The target is a 4'-phosphopantetheinyl transferase domain-containing protein from Micrococcales.

Target sequence: MSLLVLPAPAGTTTPAALLAAVLRDAGVPGVGAEARVVRRCVTCGEPGHGKPEVPAALAAGWHVSLAHTATWLVVAASDGGPVGVDVEQVAAVAAHPVADVLLSPDERAAGHLEDAAALTRTWVRKEALLKATGHGLAVPPSSVTLRAPGGDPGLLVWDVPDAAVPRPVAWSETTLGDGDRLALVTAVALAPS

Starting minibinder: GIDREYLYIYAYLWIGEIEDIKTEEDIQKVIDKVVEKLAEKNVPRKELEEKLYEVILEIKEER

Backbone model:
């Protein structure tokens, strides 16, 4: 199981070009300068939105995910199973009461509120996980309990009775920028169901 | 349905990275960015755009 993550400053490249770059780094053959990206919503069946796929890469077992802020574009690729990636700026998260929507009761007492960076790490970990599982907005982030943000990521509670417990098998975490532009990135790859 | 407070936070986070919203084109740019941010959550696009429009107008009026 490989998990690759590639960031770029917003405006310096396109999602198709950055996805092609990470897939070339992965050794996927036949990926030109830009990936051919398709999207299809599994809820409504319409093209043009939904989780991105690169059909040639998927045929070779590679899944992709992408995330962006106003300043960063980040892509991830994984072989063998679904992948999710998210990126958020710490200052942007600090400016809004995210905790009320985000945290499970156990998390409120377990260091997730230590500071804005801790809260942001928990946010990006949950978003990456929920992207990898393919769940829509109907799954509240407060139904998921993660390990404390100061250590290695891990899933502790999955209180989503209509869905199988996901099996994270690889995590990648990094930091982009500094100061007021500090952004946190988490990617997670799941075992195949 | 879509949790309005969850959607409000996403719209607010994205708007904070963009200059003043003045025109319908500016609103549509924010909608497009938030829709892309949430694309992998498989919410029907029309429903998402309709709720975002309402949320963005609310945020704009608070400014």
């Amino acid at each position: 199981m490989s998990l690759l993550v590639l960031p770029a400053p917003a405006g310096t490249t396109t999602p198709a070009a950055l996805l092609a770059a990470v897939l070339r780094d992965a050794g996927v053959p036949g990926v030109g300068a830009e990936a051919r990206v398709v999207r299809r919503c599994v809820t409504c069946g319409e093209p043009g939105h939904g989780k991105p796929e690169v059909p040639a890469a998927l045929a070779a077992g590679w899944h992709v995910s992408l995330a962006h802020t106003a300043t960063w574009l980040v892509v991830a690729a994984s072989d063998g199973g679904p992948v999710g990636v998210d990126v958020e700026q710490v200052a942007a998260v600090a400016a809004h009461p995210v905790a009320d929507v985000l945290l499970s009761p156990d998390e409120r007492a377990a260091g997730h509120l230590e500071d804005a960076a801790a809260l942001t790490r928990t946010w990006v970990r949950k978003e990456a996980l929920l992207k990898a599982t393919g769940h829509g907005l109907a799954v509240p982030p407060s139904s998921v309990t993660l390990r404390a943000p100061g250590g290695d990521p891990g899933l502790l509670v999955w209180d989503v009775p209509d869905a199988a417990v996901p099996r994270p098998v690889a995590w990648s975490e990094t930091t982009l920028g500094d100061g007021d532009r500090l952004a946190l990135v988490t990617a997670v790859a799941l075992a195949p169901s | 349905g879509i949790d309005r407070e969850y959607l409000y936070i996403y719209a607010y986070l994205w708007i904070g990275e963009i200059e003043d919203i003045k025109t319908e084109e500016d609103i549509q740019k924010v909608i497009d960015k938030v829709v892309e941010k949430l694309a992998e959550k498989n919410v029907p696009r029309k429903e998402l755009e309709e709720k975002l429009y309402e949320v963005i107008l609310e945020i704009k009026e608070e400014r």

All structures and binding outcomes here are computed predictions, and none has been measured.

Does E5D/K37A/E40D weaken binding? The binder's Glu5 grazes target Val101, its Lys37 forms salt bridges with target Asp86 and Glu88, and its loop residue Glu40 pairs with target Lys51 and hydrogen-bonds to Ser65 and Leu66. No, predicted binding looks unaffected, and the starting design is kept. Asp5 remains peripheral, Ala37 gives up the salt bridges, and Asp40 pairs with target Lys131. The lost bonds may be dispensable, or new contacts may offset them.

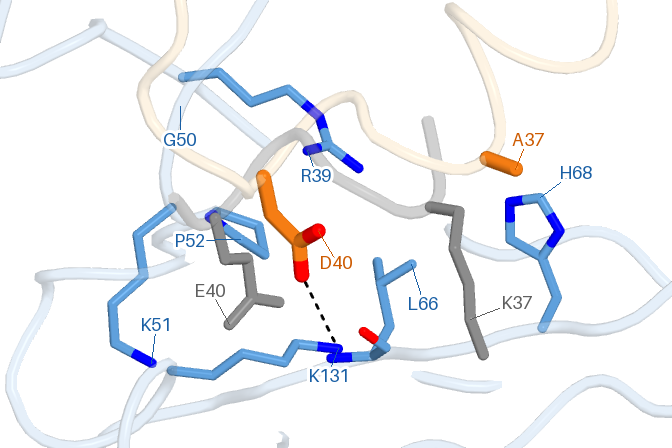
E40D and K37A are shown with old side chains in gray, new ones in orange, and target residues, including Lys51, His68 and Lys131, in blue. Only one of the repeated predictions is pictured each time, with dashes for its possible hydrogen bonds; the text goes by what most predictions agree on, which may be fewer bonds.

Does V43K, which replaces a loop valine resting against target Leu137, weaken or strengthen the association? It weakens it in the prediction and is dropped. The binder cannot be placed reliably, so its new contacts are unknown, but a charged lysine plausibly suits the leucine less well than valine does.

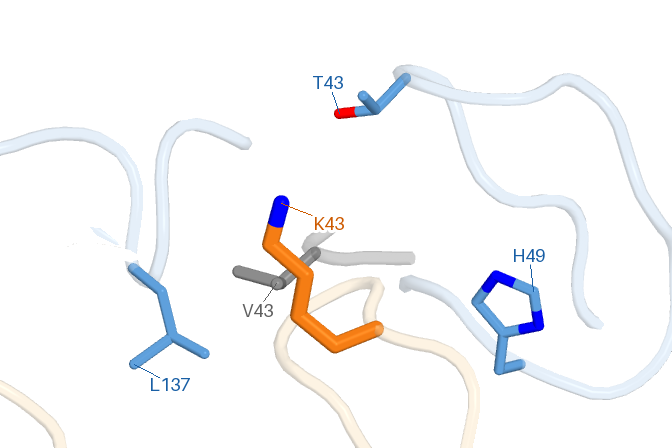
V43K is shown with target Thr43, His49 and Leu137.

Should you prioritize L13P/E40H/K41M? In helix 1, binder Leu13 touches target Ala92, while the loop's Glu40 and Lys41 form salt bridges with target Lys51 and Glu127, respectively. No, predicted binding falls, and no dependable complex emerges. Proline may disrupt the helix, and the loop loses its charged side chains at both sites, but these effects cannot be separated.

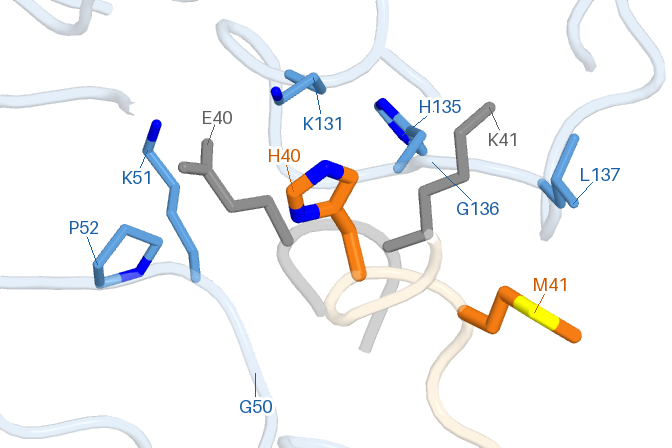
E40H and K41M are shown with target Lys51, Pro52, Lys131 and Leu137.

Does K33L, at a helix 2 position that only brushes target His68, weaken binding? No, modelled binding is about the same, and Lys33 stays. Leucine makes equally little contact, which suggests that this position contributes little to the interface.

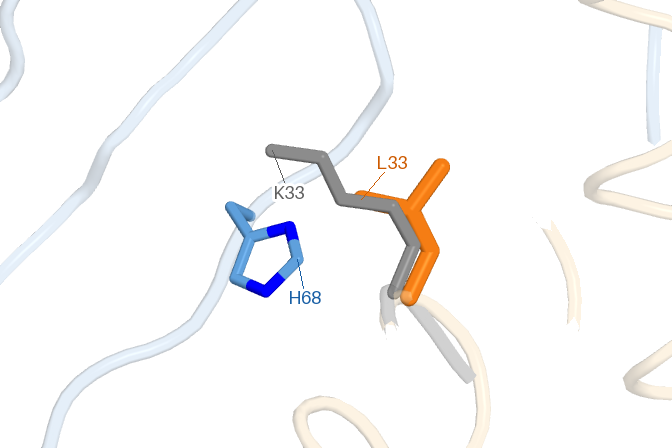
K33L is shown with target His68.

Does L13Q, which removes the helix 1 leucine lying against target Ala92, weaken or strengthen the association? It is predicted to do neither and is not adopted. Glutamine still meets Ala92, so this contact apparently does not require a hydrophobic side chain.

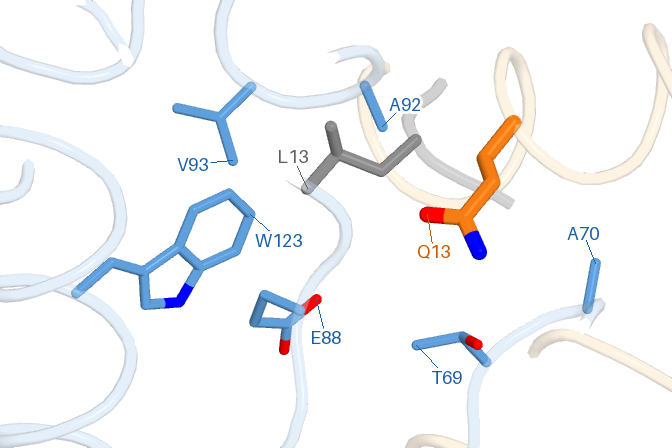
L13Q is shown with target Glu88, Ala92 and Trp123.

Should you prioritize I9Y, given that Ile9 in helix 1 nestles among target Val98, Val101 and Trp123? There is no particular reason to, since computed binding is essentially unchanged, and Ile9 stays. Tyrosine keeps Val98 and Trp123 and exchanges Val101 for target His96. This hydrophobic patch seems to accept a ring without rewarding it.

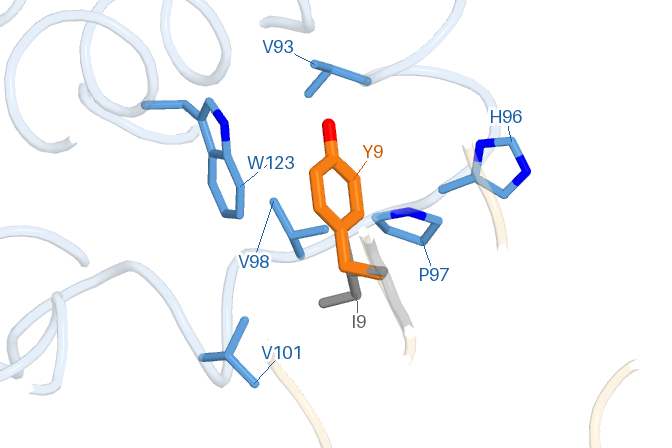
I9Y is shown with target His96, Val98, Val101 and Trp123.

Does K37N weaken binding? From helix 2, Lys37 pairs with target Asp86 and Glu88 and hydrogen-bonds to the backbone of His68 and Val87. No, predicted binding holds steady, and the starting design remains. Asparagine keeps the His68 bond and packs against that residue, but forms no salt bridge. Together with the earlier alanine, this suggests that these charge pairs add little, perhaps because forming them means shedding water.

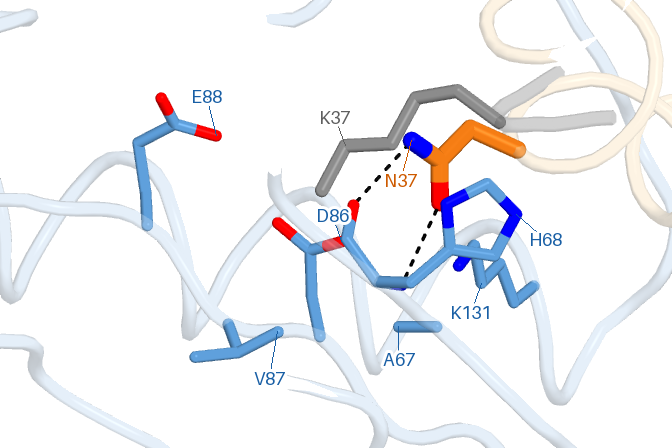
K37N is shown with target His68, Asp86, Val87 and Glu88.

Does E36F, at a helix 2 glutamate that leans on target His68, weaken or strengthen the association? It does neither in the model and is left behind. Phenylalanine keeps His68 and also reaches target Pro15 and Leu66. The contacts do not explain why this broader packing brings no gain.

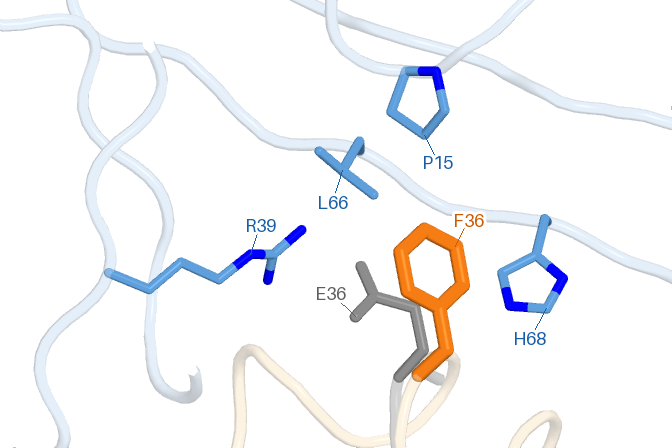
E36F is shown with target Pro15, Leu66 and His68.

Should you prioritize A39K, at a loop alanine that hardly reaches target Arg39, Gly50 and Lys51? Yes, predicted binding rises greatly, and this becomes the best design so far. Binder Lys39 lies against target Arg39 and makes a backbone hydrogen bond with Gly50. Elsewhere, binder Asp3 gains a backbone bond with target Leu137. Neighboring positive charges would normally repel, so the benefit probably comes from packing and a better seated backbone.

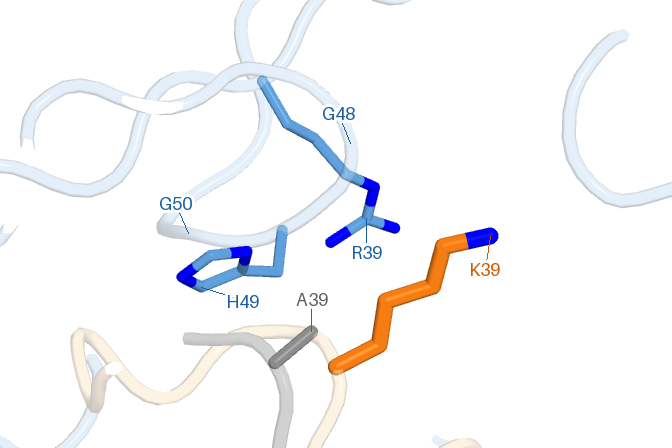
A39K is shown with target Arg39, Gly48, His49 and Gly50.

Does K39W/E40T/K41R weaken binding? In this binder loop, Lys39 and Glu40 bond to the backbone of target Gly50 and Lys51, while Glu40 and Lys41 pair with target Lys131 and Glu127. Yes, predicted binding drops sharply, and the A39K design is kept. The variant has no trustworthy bound structure. Bulkier or branched side chains may unseat the loop, though no single mutation can be blamed.

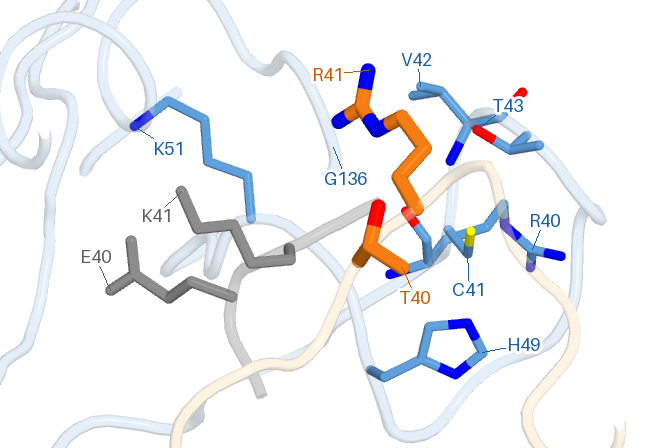
E40T and K41R are overlaid on the earlier design's pose, with target Val42, Thr43, His49 and Lys51.

Does D3P weaken or strengthen the association? Near the binder's N-terminus, Asp3 touches target Pro140 and shares a backbone hydrogen bond with Leu137. It weakens the modelled association, so Asp3 stays. Proline loses these contacts and only skims Leu137. Its constrained backbone, which lacks an amide hydrogen, probably cannot support the same bond.

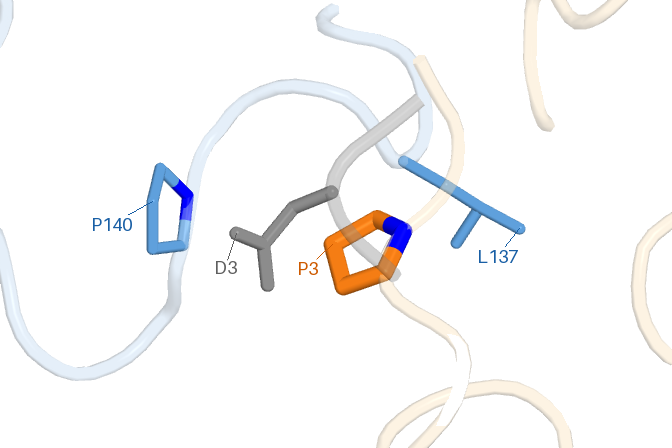
D3P is shown with target Leu137 and Pro140.

Should you prioritize I2R, which replaces the neighboring binder isoleucine that rests on target Leu137? No, binding is expected to fall, and Ile2 stays. Arginine lies against target Pro140 instead, and the losses elsewhere include the backbone bond from binder Asp3 to Leu137. The isoleucine may help hold the N-terminus in place.

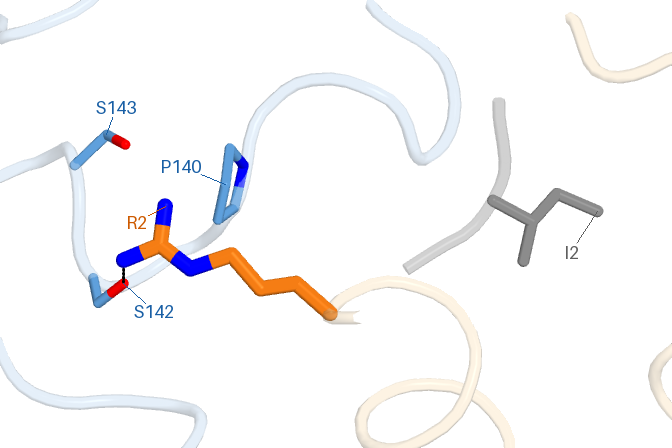
I2R is shown with the old binder overlaid on the new pose, beside target Pro140, Ser142 and Ser143.

Does Y10K/L13R/E40D weaken binding? In helix 1, Tyr10 touches target Trp123 and hydrogen-bonds to Glu127, and Leu13 meets target Ala92 and His96. The loop's Glu40 pairs with target Lys131. No, it strengthens predicted binding, and all three mutations join A39K in the best design so far.

Binder Lys10 keeps Trp123 and forms a salt bridge with Glu127, and Arg13 pairs with target Glu88. Asp40 retains a backbone bond to target Lys51 and now pairs with target Arg39, possibly easing the repulsion beside binder Lys39. Better charge matching is the likely reason, but the credit belongs to the set.

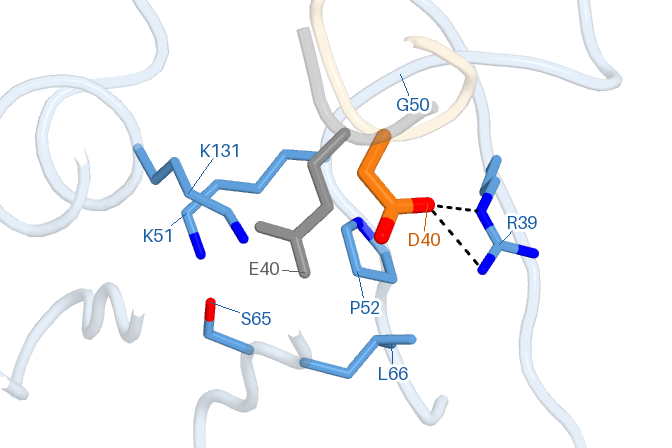
E40D is shown with target Arg39, Lys51, Pro52 and Lys131.

Does Y12H, at a helix 1 tyrosine lying against target His96 and Pro97, weaken or strengthen the association? It weakens it greatly in the prediction, and Tyr12 stays. Histidine instead hydrogen-bonds to target Glu88 and touches Trp123, while binder Ile9 and Arg13 lose contacts with His96. Such different partners suggest that the helix has shifted, at a cost the new bond cannot repay.

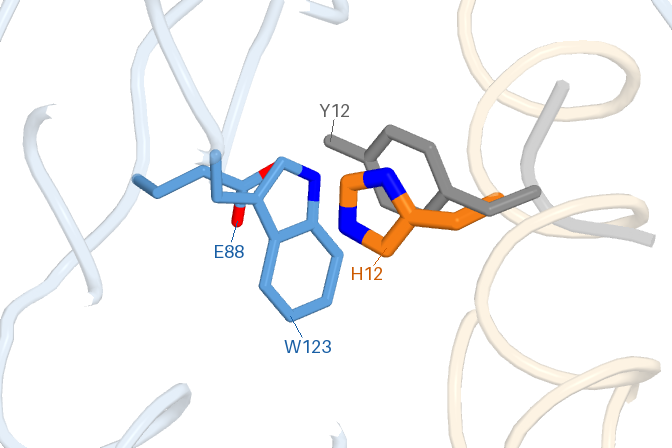
Y12H is shown with the old binder overlaid on the new pose, beside target Glu88 and Trp123.

Should you prioritize K41Y, when the loop's Lys41 forms a salt bridge with target Glu127 and touches Gly136 and Leu137? Yes, computed binding rises, making this the best design so far. Tyrosine hydrogen-bonds to Glu127, keeps Gly136 and Leu137, and adds packing against target Lys131 and a backbone bond with Gly50. The ring probably fills the site better, while binder Lys10 still supplies a positive partner for Glu127.

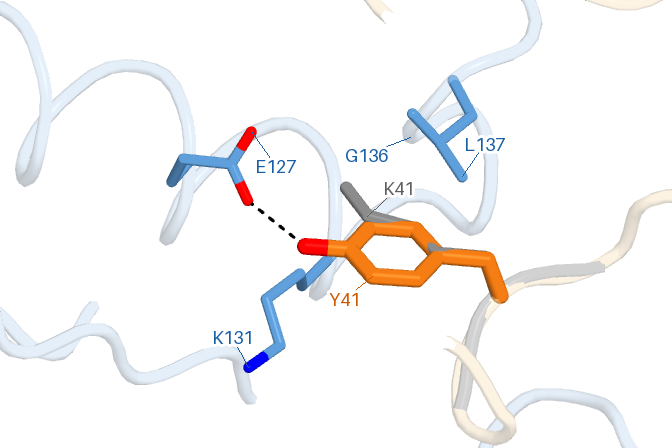
K41Y is shown with target Glu127, Lys131, Gly136 and Leu137.

Does Y12F/D40L/Y41Q weaken binding? Binder Tyr12 rests on target His96, Asp40 pairs with target Arg39, and Tyr41 bonds to target Glu127 while packing against Lys131 and Leu137. Yes, predicted binding is far weaker, and the variant is discarded. Its placement is too uncertain to read contacts from. Losing the loop's acid and ring is a plausible cause, though the missing hydroxyl at position 12 could also matter.

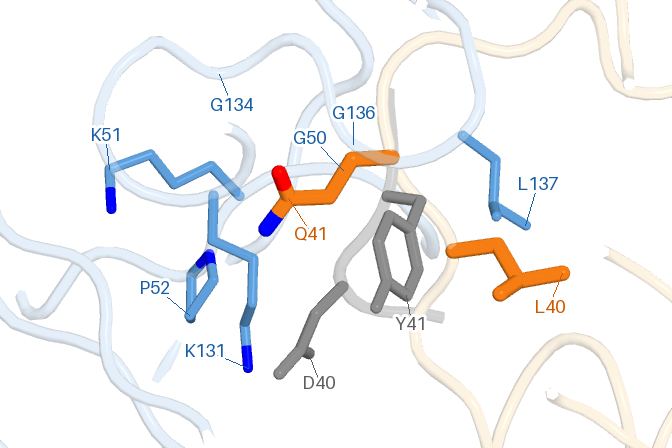
Y41Q and D40L are shown with target Lys51, Pro52, Lys131 and Leu137.

Does K10Y/Y41K/R45Q weaken or strengthen the association? Binder Lys10 now pairs with target Glu88 and Glu127, Tyr41 sits against target Lys131, Gly136 and Leu137, and Arg45 in helix 3 bonds to the backbone of target Gly48. It weakens the predicted association and is not adopted. Tyr10 and Lys41 both still engage Glu127, but they lack the Glu88, Lys131 and Gly136 contacts, and Gln45 only brushes target His49. Where the charge and the ring sit seems to matter, although R45Q may share the blame.

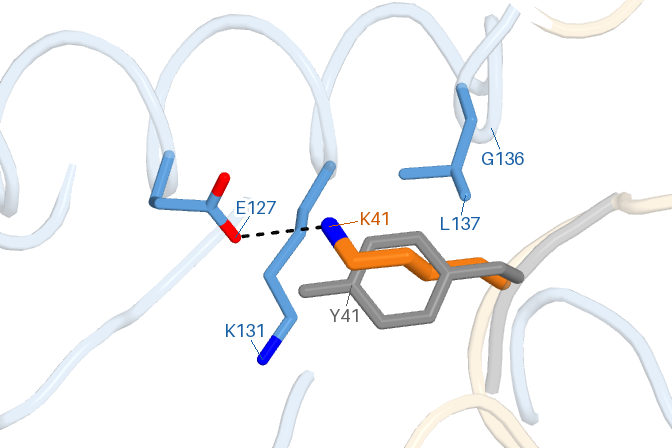
Y41K is shown with target Glu127, Lys131, Gly136 and Leu137.

The best design overall carries Y10K/L13R/A39K/E40D/K41Y. Its interface is modelled with confidence, and it is predicted to bind far better than the starting design.

Final sequence: GIDREYLYIKAYRWIGEIEDIKTEEDIQKVIDKVVEKLKDYNVPRKELEEKLYEVILEIKEER

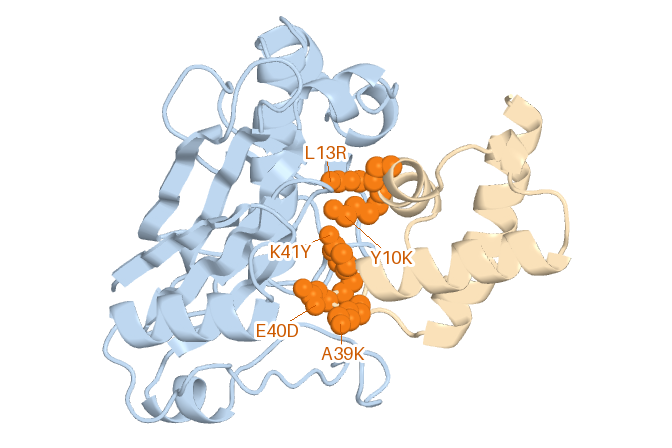
The whole final complex is shown with the target in pale blue, the binder in pale orange, and side chains that differ from the start as orange spheres.

The predictions favor a binder that holds this target through helix 1 and the loop at positions 39 to 44. In that loop, which bonds to the target's backbone, Lys39 and Tyr41 each improve predicted binding as single mutations. The lysine offers a long side chain to lie along target Arg39, and the tyrosine combines a ring for packing with a hydrogen bond to target Glu127. The favored loop also has an acid at 40 and a small hydrophobic residue at 43, against target Leu137.

In helix 1, the predictions favor tyrosine at 12, against target His96, and accept isoleucine or tyrosine at 9. Positive side chains at 10 and 13 suit target Glu127 and Glu88, though the evidence for them comes from combined mutations. Binder Tyr6 packs broadly around target Trp123 and Leu137, but its importance is untested. The substitutions tried at binder positions 33, 36 and 37 make little predicted difference.

The changes to avoid in the binder, according to the predictions, are arginine at 2, proline at 3, histidine at 12 and lysine at 43, along with combinations that remove the acid at 40 while also replacing residue 41.